Edits to an antibody Fv against a DUF2635 domain-containing protein

Target, a DUF2635 domain-containing protein from Burkholderiales: MKIKPAPGLKVRDPVTKQFIGDEHEADERDLYWHCRLRDGDVVPADSQEEPVDPVTSRNSGAKA

Starting Fv, with heavy chain (HC) and light chain (LC) each numbered sequentially: VH: EVQLQQSGVELVRAGSSVKMSCKASGYSFSESLINWVKQRPGQGLEWIGYNWPPKDIIAYNEKFKGKTTLTVDKSSSTAYMQLRSLTSEDSAVYFCARLDFGKPRTWDEYWGQGTTLTVSS VL: DIQMTQIPSSLSASLGDRVSISCRASQDIFDMLNWYQQKPDGTIKLLIYFASRLQSGVPSRFSGSGSGTDYSLTISNLEQEDIATYFCQQLLSSPSTFGGGTKLEIK

Structure prediction before any mutation:
């Protein structure tokens, strides 16, 4: 499935070590990405949620 | 209270197969991932694989792919692991562990008591 | 495969002590690390998930810390019931792998 960081967040791919873009191909069957989706750190790429005001900036990989 | 009840001690001949069970009681199996882990006497833990029924996923450690088959019976909340072509190296304690983590920021993991397998020549 | 190196392999301590167990991954595991306790009777339970999150029902004298490749389990106010072998596990990459274990004894 294609994913993007939730508004205001930067998320790294554990394989490439790079920050993901707005159409990152991720396998939701992978435990890491399942948890990122479940916890709201990433959203489906077709999601139309843009923050009007920044709420909180977070790094990926430190949260569960 | 969640409990996992594993099948009892197994004593089997080399070359045969065995199928172990892991039954959840007091809790639904609907959102669970079931891990299987091997521990040889006096040794550490080795991940065999998991069955993740809600996602229709079975994952194996490559080391165990030809050795094991993981299945689930959702109606009885029972997971199974079959080991085939048994050798003395398969003698170990085998654990199942149930993970419930469908809700955001949760991780509820519980382990069965283990099944001791002894393979005789 | 991600290698997990656990140090020390055994540890002797006194009641009331504070002890720490180290677990190092061969590469960044993005906090995808659990800690387990195996009692002498062989029973296993989860203590810590995602490096630092305490499992429900686990005493607060257990804590986890670290990031990247270096992680620690700390036990404060050591009690008799803490006699066990402790394992870390990485959950980032298949195959999931465990550390070699740390056997804790009370002297």
């Amino acid at each position: 499935m294609k994913i993007k960081p939730a508004p205001g967040l930067k998320v790294r791919d554990p394989v490439t070590k790079q920050f993901i873009g707005d159409e990152h191909e991720a396998d939701e069957r992978d435990l890491y990405w399942h948890c990122r989706l479940r916890d709201g750190d990433v959203v489906p790429a077709d999601s139309q949620e843009e923050p009007v005001d920044p709420v909180t900036s977070r790094n990926s990989g430190a949260k569960a | 209270e969640v409990q996992l009840q594993q099948s009892g001690v197994e004593l089997v001949r080399a070359g045969s197969s065995v199928k172990m069970s892991c039954k959840a009681s007091g809790y639904s199996f609907s959102e669970s991932l079931i891990n299987w882990v091997k521990q040889r006497p006096g040794q550490g833990l080795e991940w065999i694989g998991y069955n993740w029924p809600p996602k229709d996923i079975i994952a194996y450690n490559e080391k165990f792919k030809g050795k094991t088959t993981l299945t689930v019976d959702k109606s009885s909340s029972t997971a199974y692991m079959q080991l085939r072509s048994l050798t003395s190296e398969d003698s170990a304690v085998y654990f199942c562990a149930r993970l419930d983590f469908g809700k955001p920021r949760t991780w509820d993991e519980y382990w069965g008591q283990g099944t001791t397998l002894t393979v005789s020549s | 495969d991600i290698q997990m190196t656990q140090i020390p392999s055994s540890l002797s301590a006194s009641l009331g002590d504070r002890v720490s167990i180290s677990c190092r991954a061969s590469q960044d595991i993005f906090d995808m690390l659990n800690w387990y306790q195996q009692k002498p009777d062989g029973t296993i339970k989860l203590l810590i998930y995602f490096a630092s999150r305490l499992q429900s029902g686990v005493p607060s004298r257990f804590s986890g810390s670290g990031s990247g490749t270096d992680y620690s389990l700390t036990i404060s106010n050591l009690e008799q019931e803490d006699i066990a072998t402790y394992f870390c596990q990485q959950l980032l990459s298949s195959p999931s792998t465990f550390g070699g274990g740390t056997k804790l004894e009370i002297k």

All structures and binding outcomes here were computed, and none were measured.

Trial 1. If LC L92→P was made, binding was predicted to be far poorer than for the starting Fv, the first reference. This CDR-L3 leucine had rested against target P14 and Y32, whereas the proline variant could not be placed reliably on the target. Proline probably gave up that hydrophobic contact and may also have distorted the loop. The edit was dropped.

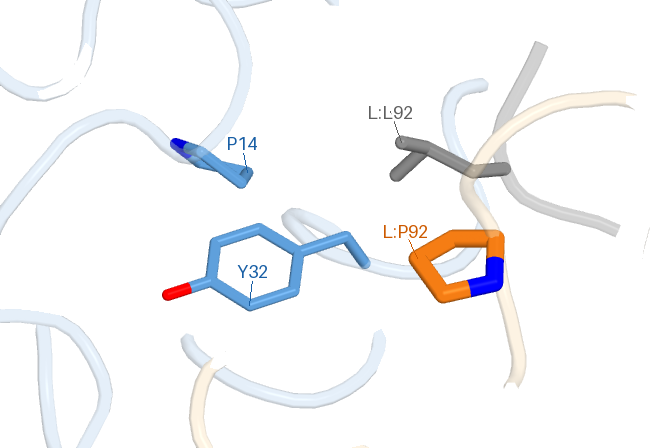
LC L92→P beside target P14 and Y32, with the old side chain gray, the new one orange and target residues blue. Here and below, any dashes link polar atoms that lie close in one sampled model; the text follows the consensus of the predictions, so the two can differ.

Trial 2. HC F101→L seemed to enhance predicted affinity. In CDR-H3, phenylalanine had touched target L31, H34 and C35. Leucine kept the contact with target H34 and the backbone hydrogen bond to target R38. Elsewhere, HC W107 reached target L31, and HC D56 gained a backbone hydrogen bond to target R29. The smaller side chain may have let its neighbours settle against the target. This variant became the reference.

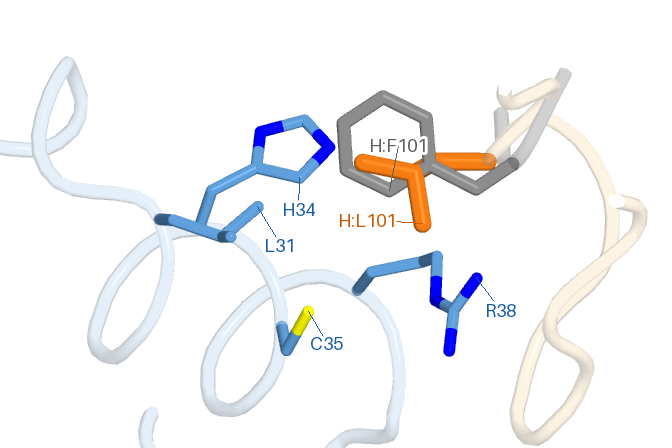
HC F101→L with target L31, H34, C35 and R38.

Trial 3. With HC L33→F, LC L91→M and LC L92→I in place, the binder was predicted to underperform the reference. HC F33 brought CDR-H1 against target L31 and H34. Like the leucines they replaced, LC M91 grazed target L31 and LC I92 met target P14 and Y32. Despite other gains, including a salt bridge from HC K55 to target E28, HC W52 lost target L31 and HC D56 lost its bond to target R29. The new ring may have displaced HC W52, but no edit was isolated. None was kept.

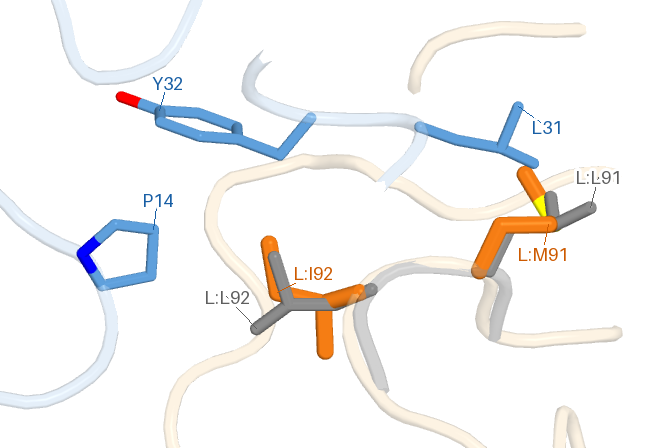
LC L92→I and LC L91→M near target P14, L31 and Y32, with the old binder overlaid on the new pose.

Trial 4. Edit: LC S93→K. Predicted hold on the target: neither tighter nor looser. Neither side chain made a lasting target contact from this CDR-L3 position, consistent with the lack of effect. LC M32 lost touch with target L31 at no apparent cost. The reference kept serine.

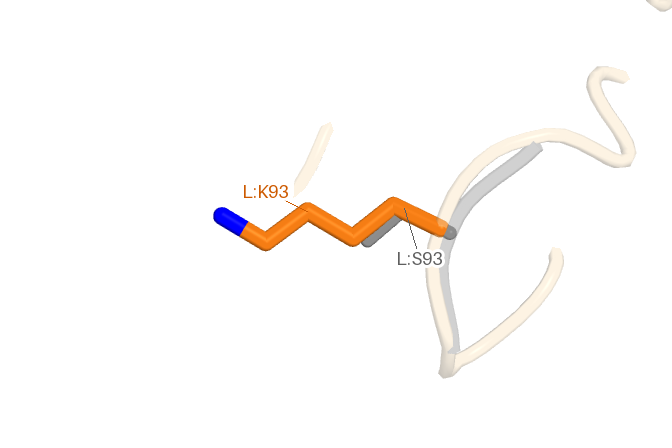
LC S93→K, with the old binder overlaid on the new pose and no target residue near enough to draw.

Trial 5. According to the structural model, HC L101→Y greatly decreased binding. Leucine had lain against target H34, its backbone bonded to target R38, but tyrosine gave no dependable complex. A bulky ring with a polar hydroxyl may have fitted poorly against the target helix. Leucine stayed.

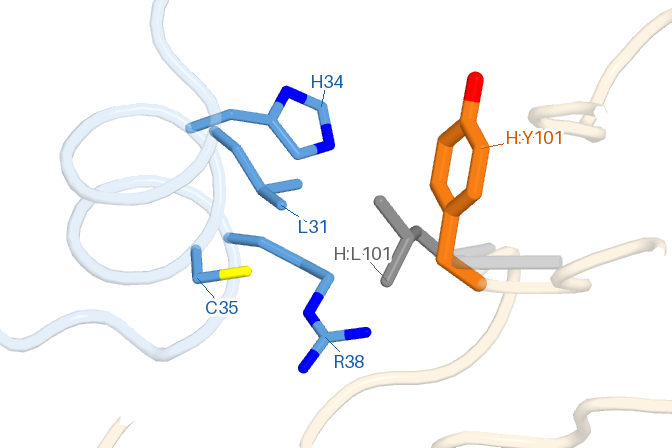
HC L101→Y overlaid on the earlier pose, with target L31, H34, C35 and R38.

Trial 6. If LC L92→G was made, binding was expected to be far poorer. Glycine removed the side chain that had covered target P14 and Y32, and the binding arrangement became uncertain. Rigid proline and flexible glycine had fared alike, suggesting that the missing hydrophobic bulk mattered, although either could also have altered the loop. The edit was discarded.

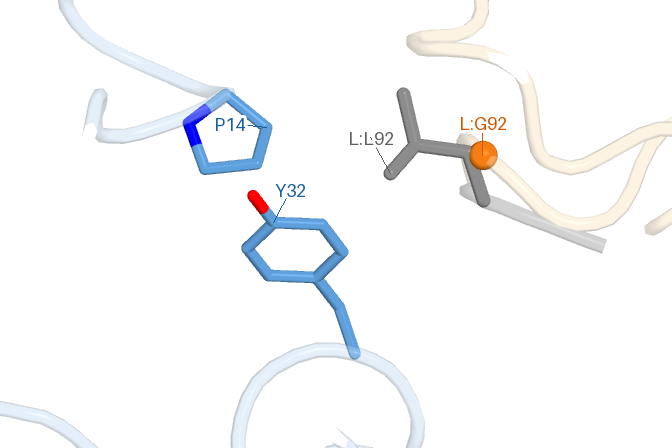
LC L92→G overlaid on the earlier pose, with target P14 and Y32.

Trial 7. LC S94→V appeared to enhance modelled affinity. Serine had lacked a steady partner, while valine leaned on target R29 and made a backbone hydrogen bond to target D30. HC L33 gained target L31, and HC Y50 met target R29 and bonded to its backbone. HC D56 and HC I57 lost target R29, and HC R105 lost a salt bridge to target D41. Valine plausibly gave CDR-L3 a nonpolar surface suited to the aliphatic stem of the target arginine. This variant became the reference.

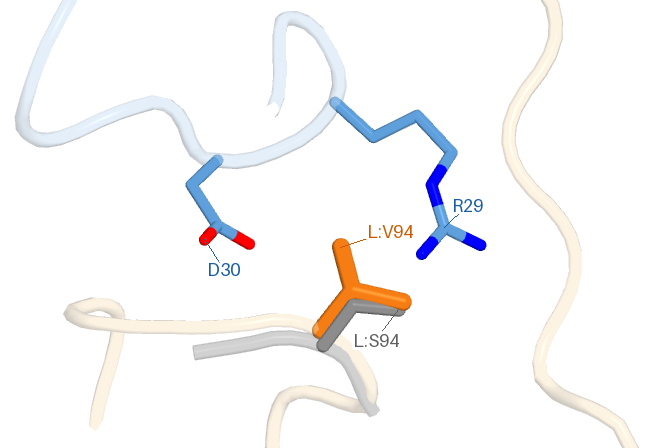
LC S94→V near target R29 and D30, with the old binder overlaid on the new pose.

Trial 8. With LC S52→N in place, the binder matched the reference in predicted binding. Neither serine nor asparagine engaged the target from this CDR-L2 position, so the polar swap probably had little to act on. The reference was unchanged.

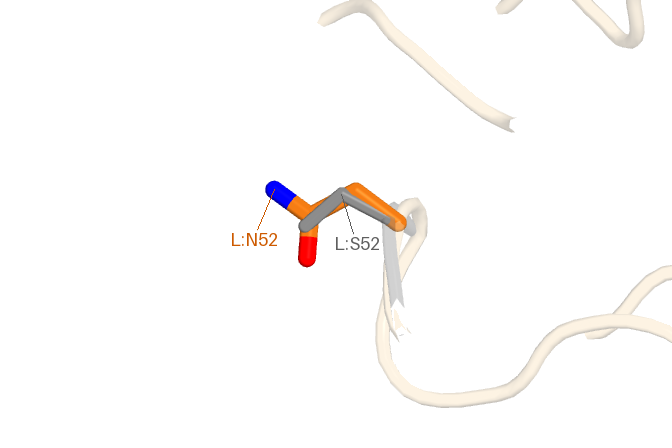
LC S52→N, with no target residue near enough to draw.

Trial 9. Edit: HC T106→S. Computed hold on the target: about the same. Both residues hydrogen-bonded to target R38 through the CDR-H3 backbone, which apparently made threonine's methyl group dispensable. The edit was not carried forward.

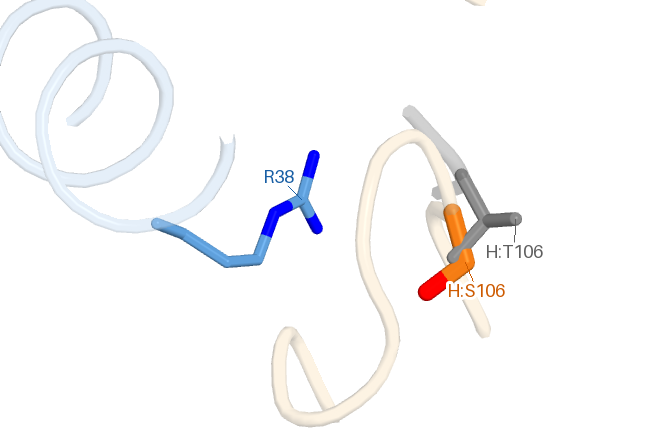
HC T106→S with target R38.

Trial 10. According to the structural model, the reversion HC L101→F decreased binding. Leucine, which in this reference touched target C35, gave way to a ring against target L31, H34 and R38, and the backbone bond to target R38 survived. HC I57 gained target R29 and LC M32 gained target L31, but HC L33 and HC Y50 came away from target L31, and HC Y50 no longer lay against target R29. The ring seemed to make its contacts at the expense of these neighbours. Leucine was retained.

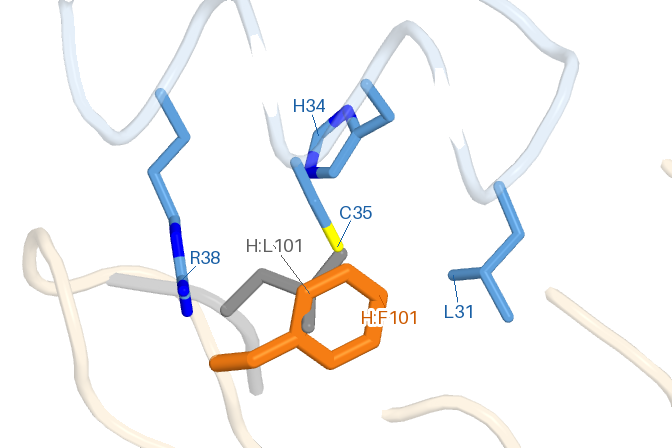
HC L101→F with target L31, H34, C35 and R38.

Trial 11. If HC L101→Y was made, now alongside LC V94, binding was predicted to be poorer. This time a complex could be modelled. Tyrosine kept leucine's contact with target C35 and backbone bond to target R38, and also pressed against target H34 and R38. HC I57 gained target R29, but HC W107 lost target C35, and HC R105 sat near the like-charged target R58. An aromatic ring again appeared to disturb the surrounding fit. The reference stood.

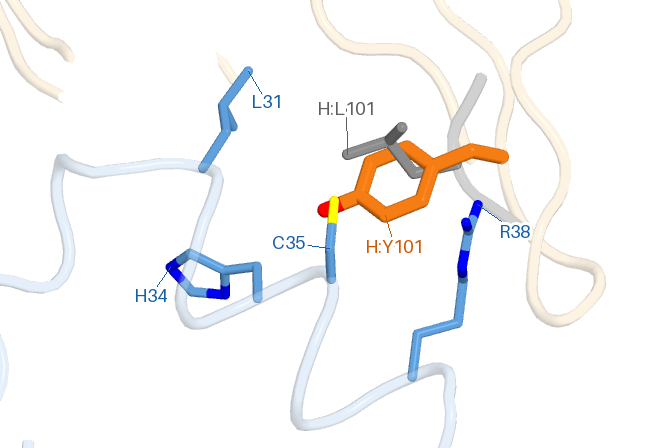
HC L101→Y with target L31, H34, C35 and R38.

Trial 12. HC A59→R, HC L101→D and LC S93→K together seemed to diminish predicted affinity sharply. HC A59 had sat against target R29, HC L101 against target C35, and LC S93 had brushed target D30. The variant had no trustworthy placement. Arginine beside a target arginine could have been repelled, and aspartate in a nonpolar contact could have been costly to bury, but these effects were not separated. All were dropped.

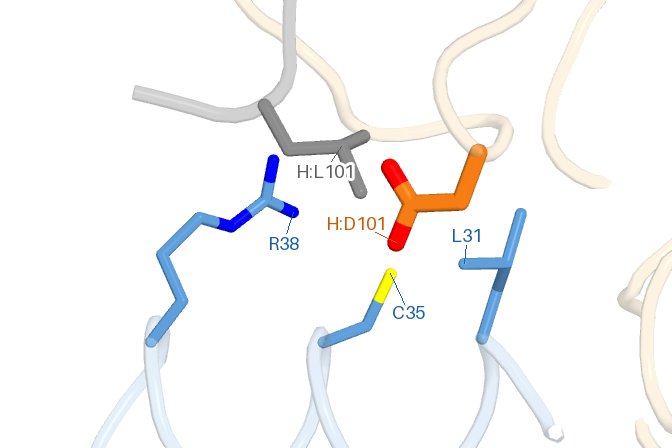
HC L101→D overlaid on the earlier pose, with target L31, C35 and R38.

Trial 13. With LC F30→D, LC S52→N and LC S93→K in place, the binder was predicted to outperform the reference. In CDR-L1, phenylalanine had spread across target R12, P14, K17, Y32 and K63. Aspartate kept target P14 and Y32 and hydrogen-bonded to the latter, while nearby LC D28 gained a salt bridge to target K17. LC K93 settled against target D30, LC N52 stayed off the target, and LC F50 lost target C35. An acid may have suited this basic target patch, and lysine the acidic target D30, though the gain could not be assigned to one edit. All three entered the reference.

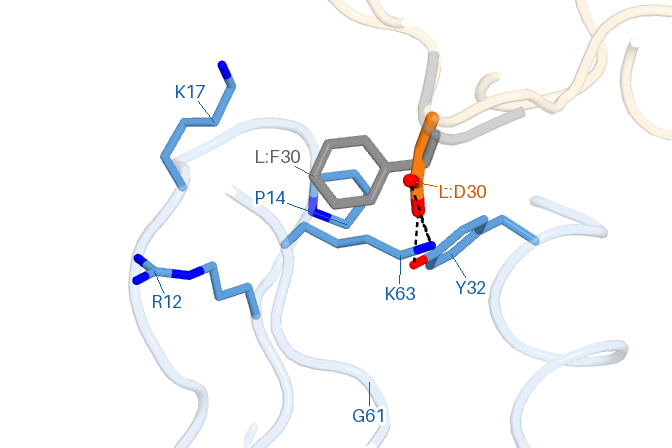
LC F30→D with target R12, P14, K17, Y32, G61 and K63.

Trial 14. Edits: HC L101→F, LC D30→F and LC V94→T. Predicted hold on the target: looser. HC F101 added contact with target H34 and R38. LC F30 kept target P14 but traded target Y32, including the hydrogen bond, for target K17, G61 and A62. LC T94 kept the backbone bond to target D30 and replaced valine's packing with hydrogen bonds to the target R29 backbone and target D30, which LC K93 no longer touched. HC F101 had been unfavorable alone and probably contributed, but the other edits' shares remained unknown. None was kept.

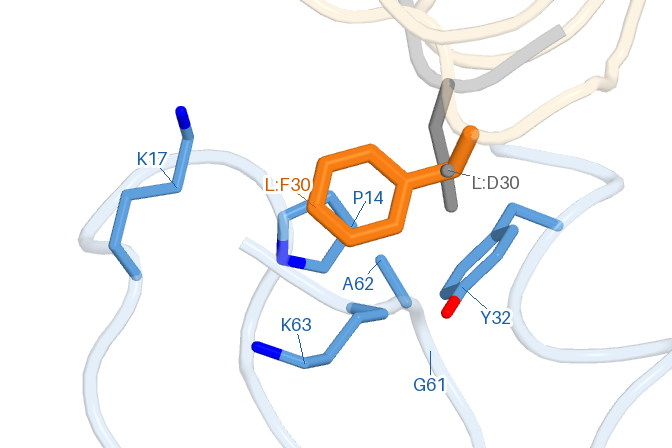
LC D30→F with target P14, K17, Y32, G61, A62 and K63.

Trial 15. According to the structural model, HC Y50→I decreased binding. The CDR-H2 tyrosine had lain against target R29 and L31 and hydrogen-bonded to the target R29 backbone. Isoleucine only skimmed target R29, presumably lacking both the reach and the hydroxyl for that role. Tyrosine stayed.

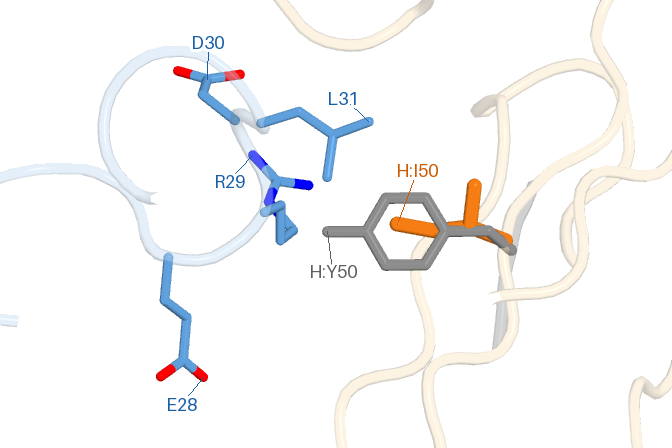
HC Y50→I with target E28, R29, D30 and L31.

The best design came from trial 13 and carried HC F101→L, LC F30→D, LC S52→N, LC S93→K and LC S94→V. It was predicted to bind far better than the starting Fv, with a confidently modelled interface.

Final sequence: VH: EVQLQQSGVELVRAGSSVKMSCKASGYSFSESLINWVKQRPGQGLEWIGYNWPPKDIIAYNEKFKGKTTLTVDKSSSTAYMQLRSLTSEDSAVYFCARLDLGKPRTWDEYWGQGTTLTVSS VL: DIQMTQIPSSLSASLGDRVSISCRASQDIDDMLNWYQQKPDGTIKLLIYFANRLQSGVPSRFSGSGSGTDYSLTISNLEQEDIATYFCQQLLKVPSTFGGGTKLEIK

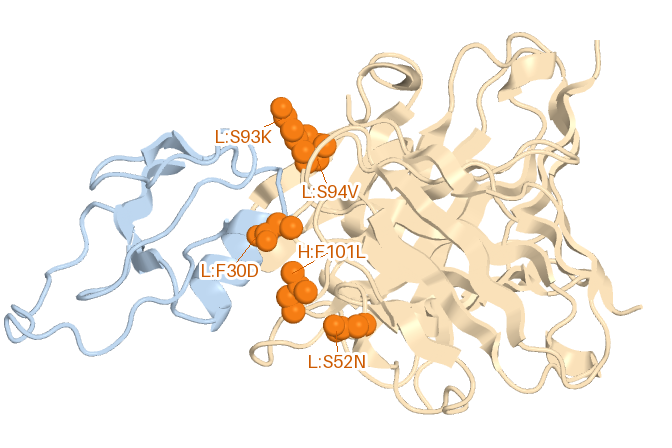
The whole final complex, with the target pale blue, the binder pale orange and side chains that differ from the start as orange spheres.

Overall, the predictions favored a binder that covered target L31, H34 and C35 with hydrophobic side chains, here HC L33, W52, L101 and W107. Target R38 was held by the backbone of HC L101, K103 and T106, and target D39 by a salt bridge from HC R105. Leucine was preferred to aromatic residues at HC 101. Around target R29, the models favored tyrosine at HC 50 and valine over serine at LC 94, while target P14 and Y32 called for a sizeable aliphatic side chain at LC 92. Aspartate at LC 30 and lysine at LC 93 were favored as part of a combination, and conservative swaps at LC 52 and HC 106 mattered little. The predictions argued against proline or glycine at LC 92, rings at HC 101 and isoleucine at HC 50, and less certainly against arginine at HC 59 or aspartate at HC 101.